Researcher: The binder covers a mostly helical surface, where leucines and an isoleucine lie among lysines, arginines and histidines, on a core-binding (CB) domain-containing protein from Pseudomonadota.

The target is: MTKQRLLDQVRDRIRTLHYSIRTEQAYVGWIKRFILYNNKKHPKDMGKLEIEAFLTHLAVKRNVSAGTQNQALNSILFLYRQVLNKGGRGVRSP

The starting minibinder, 93 residues long, is: SPLDNDEEMADGEDDEGSEFAGLSTKEAVDVFFEEFYDDAAAGDPKMRDPAIRRRLKRLVRALRRELKAASPAERNEYEDMYVGMKAMWLRAR

Modelled complex:
Amino acid sequence: MTKQRLLDQVRDRIRTLHYSIRTEQAYVGWIKRFILYNNKKHPKDMGKLEIEAFLTHLAVKRNVSAGTQNQALNSILFLYRQVLNKGGRGVRSP
Amino acid sequence: SPLDNDEEMADGEDDEGSEFAGLSTKEAVDVFFEEFYDDAAAGDPKMRDPAIRRRLKRLVRALRRELKAASPAERNEYEDMYVGMKAMWLRAR
């Protein structure tokens, strides 16, 4: 159980890094969609398989462009690299 | 299609008039998601609270209506929202 809700941690980190409000909205939006797609697990318990499944879903079922898929991937990687895996640069994503 | 034979989510019988206190369906889903996504992911027993379940069911029904009425441009987002929120409701049964 976290001390702060995960999406609030994401917002705080984005703001600490001085990203724009548009970037914040985009990242949070994609992270929400990712969480909702994999709603059986908390993101801390997800990994490469869940990320690949979500991206495949976007490409195959939703026909999103490669650019949009990259935006989604970057948002999810931000979650794992900057929020969930903070300080663990030598540790792989979950 | 996610609109398949889900009779329990069909409109018509108990769809109350004060849907979401002036919020759009997307806004109401966002409010609920922000409030409960951690609890749902953790399997917290509060997700089985009848009032929370009733609120979630109303959102799923509203998403179903929006998905049925959605333009091609809107359909993908509503479908993902519907499928995900319905799964959350089913898990909390």
């Amino acid at each position: 159980m976290t001390k702060q809700r995960l999406l609030d941690q994401v917002r705080d980190r984005i703001r600490t890094l001085h990203y724009s409000i548009r970037t914040e909205q985009a990242y949070v939006g994609w992270i929400k969609r990712f969480i909702l797609y994999n709603n059986k697990k908390h993101p801390k318990d997800m990994g490469k398989l869940e990320i690949e499944a979500f991206l495949t879903h976007l490409a195959v079922k939703r026909n999103v462009s490669a650019g949009t898929q990259n935006q989604a991937l970057n948002s999810i990687l931000f979650l794992y690299r900057q929020v969930l895996n903070k300080g663990g640069r030598g540790v792989r994503s979950p | 299609s996610p609109l398949d034979n889900d009779e329990e989510m069909a409109d018509g019988e108990d769809d109350e008039g004060s849907e979401f206190a002036g919020l759009s369906t997307k806004e109401a889903v966002d409010v609920f998601f922000e409030e409960f996504y951690d609890d749902a992911a953790a399997g917290d027993p509060k997700m089985r609270d009848p009032a929370i379940r009733r609120r979630l069911k109303r959102l799923v029904r509203a998403l179903r209506r929006e998905l049925k009425a959605a333009s091609p441009a809107e359909r993908n987002e509503y479908e993902d929202m519907y499928v995900g929120m319905k799964a959350m409701w089913l898990r909390a049964r």

How do they meet?

Modeller: Binder helix 2 lies against target L6, L7, K32, I35 and L36, while helix 4 reaches target R33, N39, K40, H57 and R62. All structures and binding effects here are predictions, not experimental findings. Each trial is compared with the parent sequence, meaning the best design so far.

Researcher: Binder F33, in helix 2, rests against target K32, I35 and L36. Tell me if F33W compromises binding.

Modeller: Yes, predicted binding is severely compromised. No reliable bound arrangement emerges, perhaps because the larger indole cannot fit where the phenyl ring sits.

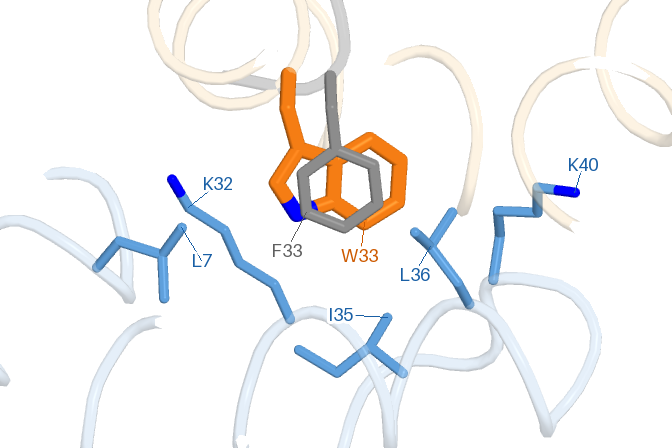
F33W beside target L7, K32, I35 and L36, with the old side chain gray, the new one orange and target residues blue. Dashes in these pictures mark polar contacts in a single prediction; the description keeps to bonds found in a majority of the models.

Researcher: Take F33Y, E34L and D38S together. Besides F33's contacts, binder E34 touches target L7 and forms salt bridges with R11 and K32, and binder D38 hydrogen-bonds to target H42. Does the binder stick better?

Modeller: No, predicted binding is much worse, and the binder's placement is uncertain. A hydroxyl on a greasy patch or the loss of two acids could hurt, but this trial cannot separate them.

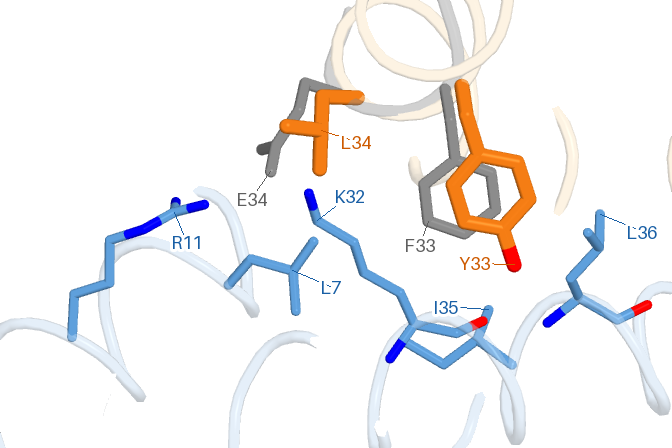
E34L and F33Y overlaid on the parent pose, near target L7, R11, K32, I35 and L36.

Researcher: Which direction does affinity move with E34P alone, replacing the acid that pairs with target R11 and K32?

Modeller: Downward, in the prediction. Proline sits against target R5 and L7. Binder D30 picks up the bridge to target R11, while binder Y37 loses its packing against target L6. Proline lacks a backbone NH and may unsettle helix 2.

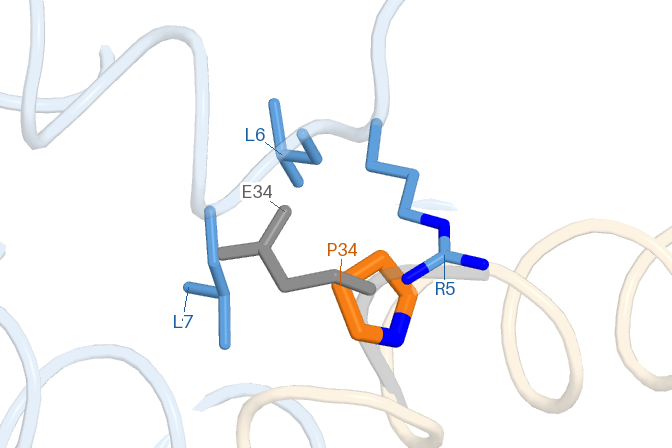
E34P near target R5, L6 and L7, with the old binder overlaid on the new pose.

Researcher: Would E34R, at that same spot by target L7, R11 and K32, tighten or loosen the grip?

Modeller: Loosen it, the model predicts. Arginine trades the old contacts for a salt bridge to target D8, and binder Y37 again loses its packing against target L6. A positive charge probably suits these basic surroundings less well.

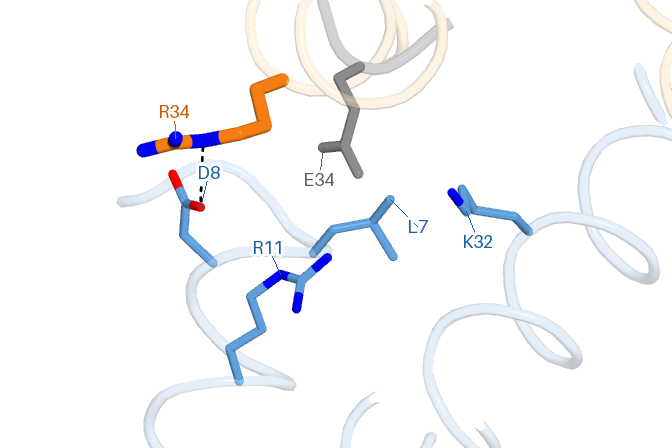
E34R with target L7, D8, R11 and K32.

Researcher: Does combining F33M, E34K and D39H tend to improve or spoil binding? In helix 2, F33 covers the target's hydrophobic patch, E34 pairs with its basic residues, and D39 only grazes target R5.

Modeller: It is predicted to spoil it badly, leaving no dependable complex. Losing the ring and reversing a charge are both plausible causes, though neither is isolated here.

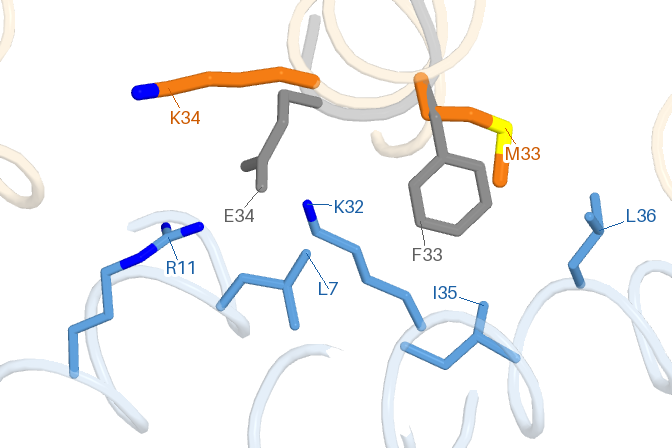
F33M and E34K overlaid on the parent pose, near target L7, R11, K32, I35 and L36.

Researcher: Identify the impact of E34D, E35I and R91I. Binder E34 has those salt bridges, and E35's backbone hydrogen-bonds to target R5. Binder R91, in helix 4, bonds to the backbone of target N39 and leans on K40.

Modeller: Computed binding strength decreases sharply. With no convincing placement and three contacting residues changed across both helices, no single swap can be blamed.

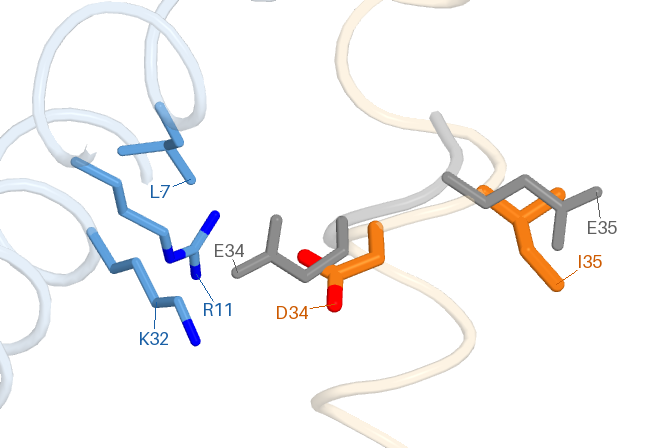
E34D and E35I overlaid on the parent pose, near target L7, R11 and K32.

Researcher: Binder E16, in helix 1, makes no lasting contact with the target. Does E16A compromise binding?

Modeller: It doesn't; it strengthens predicted binding, and E16A joins the parent sequence. Alanine makes no lasting contact either, so the contacts don't explain the gain. Its preference for helices might help the fold.

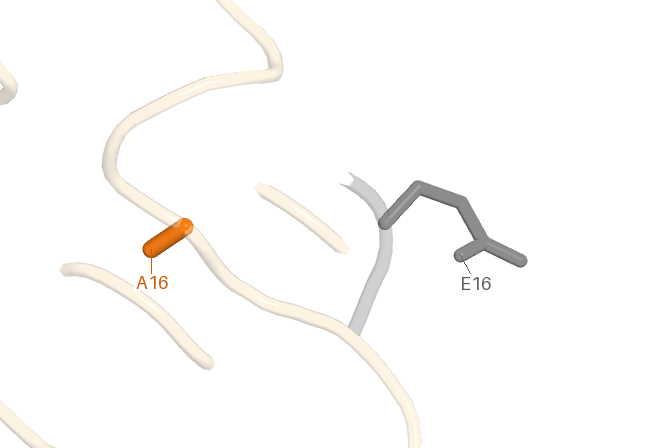
E16A with the old binder overlaid on the new pose and no target residue near enough to draw.

Researcher: Binder G84, in helix 4, just brushes target L36 and N39. Does G84I make the binder stick better?

Modeller: No, modelled binding is far worse, with no well-defined docking. Glycine may let this helix approach the target more closely than a bulky, branched side chain allows.

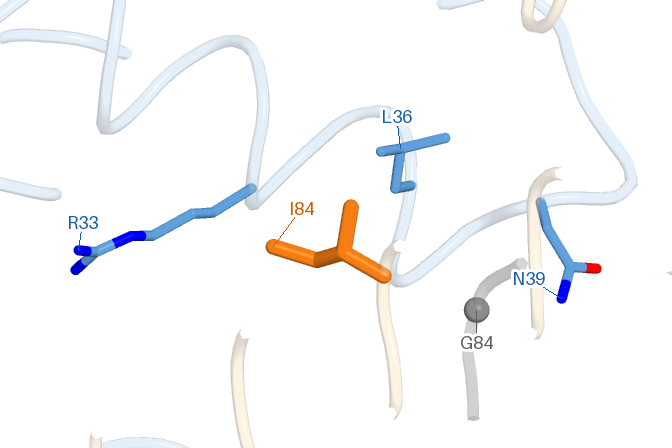
G84I with target R33, L36 and N39.

Researcher: Which way does affinity move with R91K, where the binder's arginine holds the backbone of target N39 and lies against K40?

Modeller: Steeply downward, by prediction. Lysine keeps the charge but holds no persistent contact. That suggests the site needs arginine's reach and its flat, hydrogen-bonding guanidinium group.

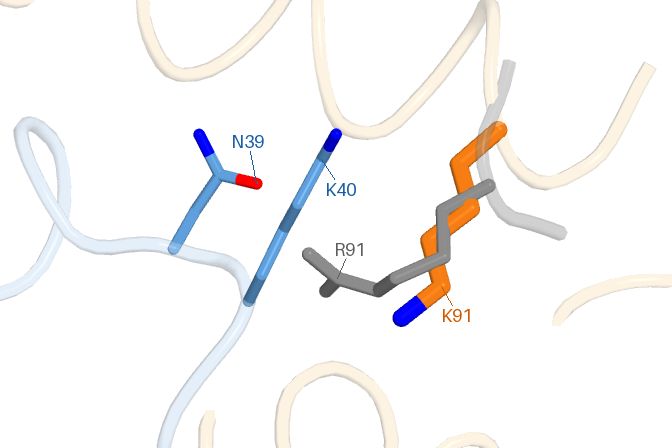
R91K with target N39 and K40.

Researcher: Binder Y37, in helix 2, nestles against target L6, L7 and I35 and hydrogen-bonds to the backbone of both leucines. Would Y37K tighten or loosen the grip?

Modeller: Loosen it greatly, in the model, and no trustworthy pose remains. A flexible, charged lysine is probably a poor substitute for an aromatic ring among these nonpolar side chains.

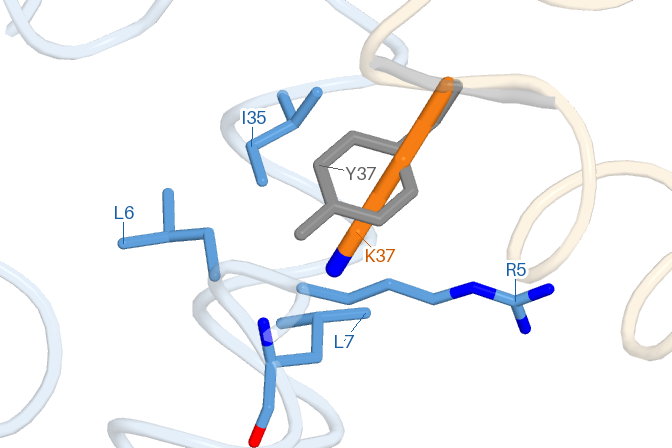
Y37K overlaid on the parent pose, near target R5, L6, L7 and I35.

Researcher: Binder D38, next along helix 2, hydrogen-bonds to target H42. Does D38E tend to improve or spoil binding?

Modeller: It improves predicted binding, so the parent sequence now carries E16A and D38E. Glutamate keeps that bond, lies against target R5, L6 and H42, and adds a hydrogen bond to the L6 backbone. The extra methylene seems to bring the same charge within reach of more partners.

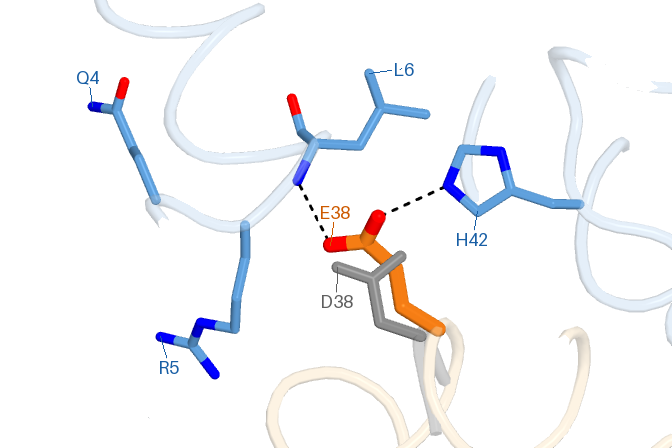
D38E with target Q4, R5, L6 and H42.

Researcher: What is the impact of E7P, E35D and V60I? Binder E7, in a loop, and V60, in helix 3, have no stable target contacts, while E35 now only skims target R5.

Modeller: Predicted binding strength decreases greatly. Binder D35 makes a backbone hydrogen bond to target R5, the other two remain unengaged, and binder M85 loses contact with target L36. An indirect change in the binder's shape is possible, but the responsible swap is unclear.

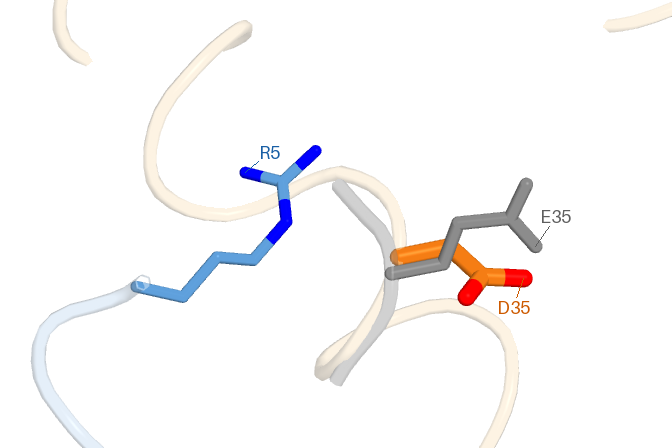
E35D with target R5.

Researcher: Tell me if G17E, E38D and N76L compromise binding. Binder G17, in helix 1, has no regular partner, E38 meets target R5, L6 and H42, and binder N76, in helix 4, touches and hydrogen-bonds to target R62.

Modeller: Yes, heavily, according to the prediction. Binder E17 finds no partner, and D38 retains only its bond to target H42. Binder L76 touches target R62 and V64 without a hydrogen bond. Shortening residue 38 undoes an earlier gain and probably contributes, though the other swaps may too.

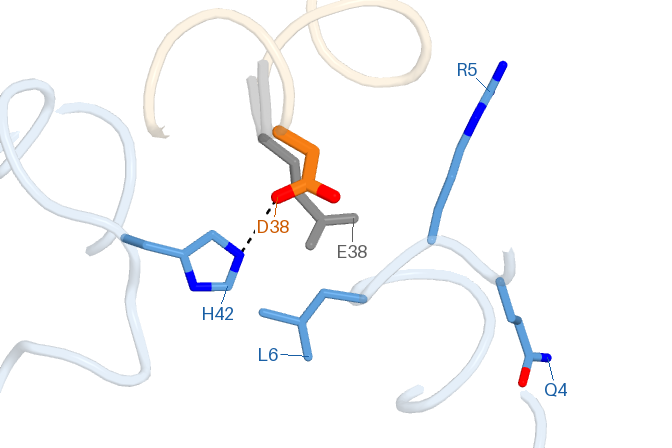
E38D with target Q4, R5, L6 and H42.

Researcher: Do E35D, R65K and E66K make the binder stick better? Binder E35 skims target R5, while binder R65 and E66, in helix 3, have no stable target contacts.

Modeller: Yes, predicted binding improves, and all three enter the parent sequence. None steadily touches the target. Elsewhere, binder F32 gains contact with target L36 and binder F33 with target L7. However, binder E34 loses its bridge to target R11 and its packing against K32, and binder K26 comes near the like-charged target K32. Better hydrophobic packing may outweigh those costs, but no one swap earns the credit. E35D also appears in an earlier, much weaker combination, so its companions seem to matter.

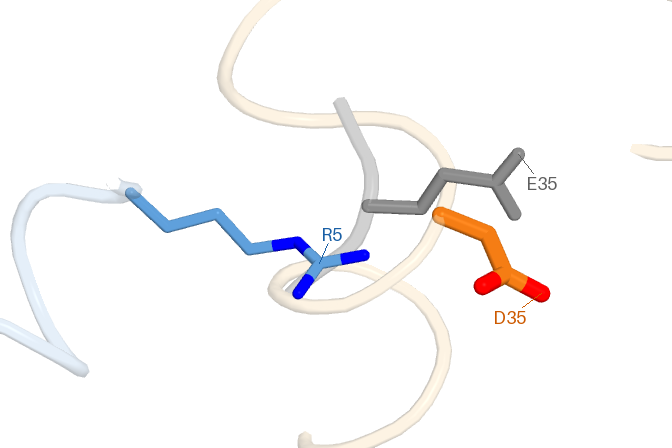
E35D beside target R5.

Researcher: Which direction does affinity move with F33Y, E79D and D80E? Binder F33 now touches target L7, K32, I35 and L36. In helix 4, E79 and D80 form salt bridges with target R62, and D80 also bridges target R33 and hydrogen-bonds to H57.

Modeller: Far downward, the model predicts, with no credible docking. Both acids keep their charge, so altered reach might be at fault, but so might the hydroxyl added at position 33.

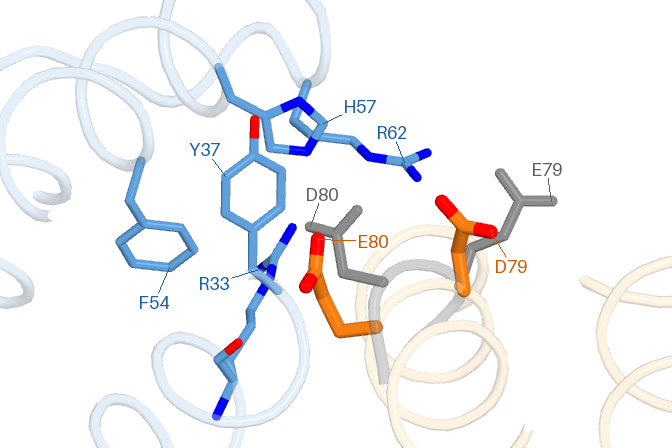
D80E and E79D overlaid on the parent pose, near target R33, H57 and R62.

Researcher: Would E34W, N76Y and R91V tighten or loosen the grip? Binder E34 now bonds through its backbone to target R5, binder N76 hydrogen-bonds to target R33 and R62, and binder R91 holds target N39 and K40.

Modeller: Loosen it greatly, as modelled, leaving the pose unresolved. Valine cannot supply arginine's side-chain hydrogen bonds, and two large rings may crowd the interface, but these effects can't be separated.

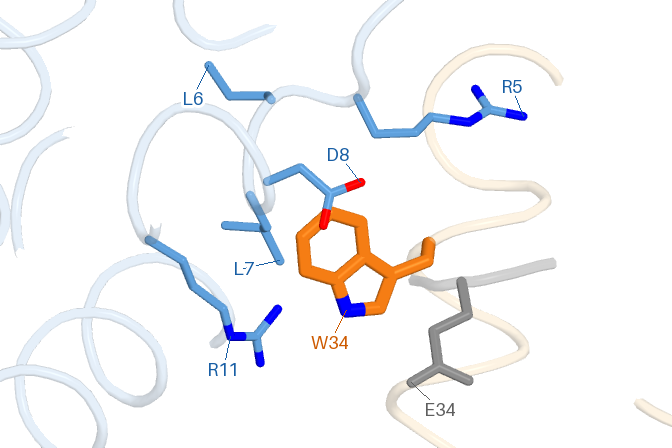
E34W with target R5, L6, L7, D8 and R11.

Researcher: Which design comes out best overall?

Modeller: The one carrying E16A, E35D, D38E, R65K and E66K. It is predicted to bind far better than the start, with a confidently modelled interface.

Its sequence is: SPLDNDEEMADGEDDAGSEFAGLSTKEAVDVFFEDFYEDAAAGDPKMRDPAIRRRLKRLVRALRKKLKAASPAERNEYEDMYVGMKAMWLRAR

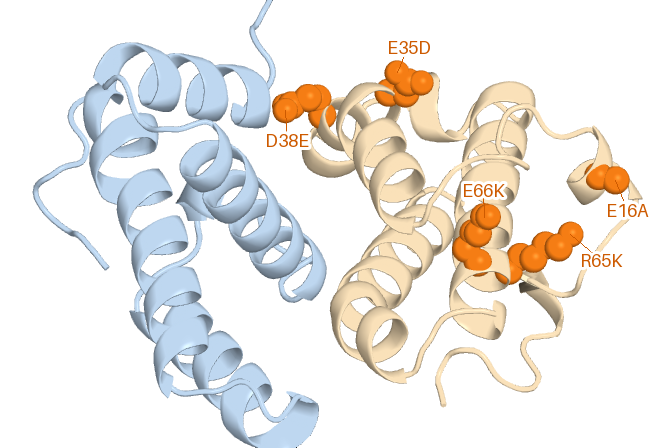
The whole final complex, with the target pale blue, the binder pale orange and side chains that differ from the start as orange spheres.

Researcher: What does this target want from a binder?

Modeller: The predictions favor a closely fitted hydrophobic center. Binder F33 and Y37, supported by F32, M81 and M85, together cover target L7, I35 and L36. Around that center they favor acids: binder D30 for target K32, binder E79 and D80 for the target's R33 and R62 region, and a glutamate at binder position 38, long enough to reach the backbone of target L6. They also favor keeping the hydrogen bonds from binder N76 to target R62 and from binder R91 to target N39.

On the binder, the single swaps argue against tryptophan at 33, proline or arginine at 34, lysine at 37 or 91, and bulk at 84. Matching charge alone appears insufficient, since at both 38 and 91 the predictions favor the side chain that can reach and hydrogen-bond to the target's backbone.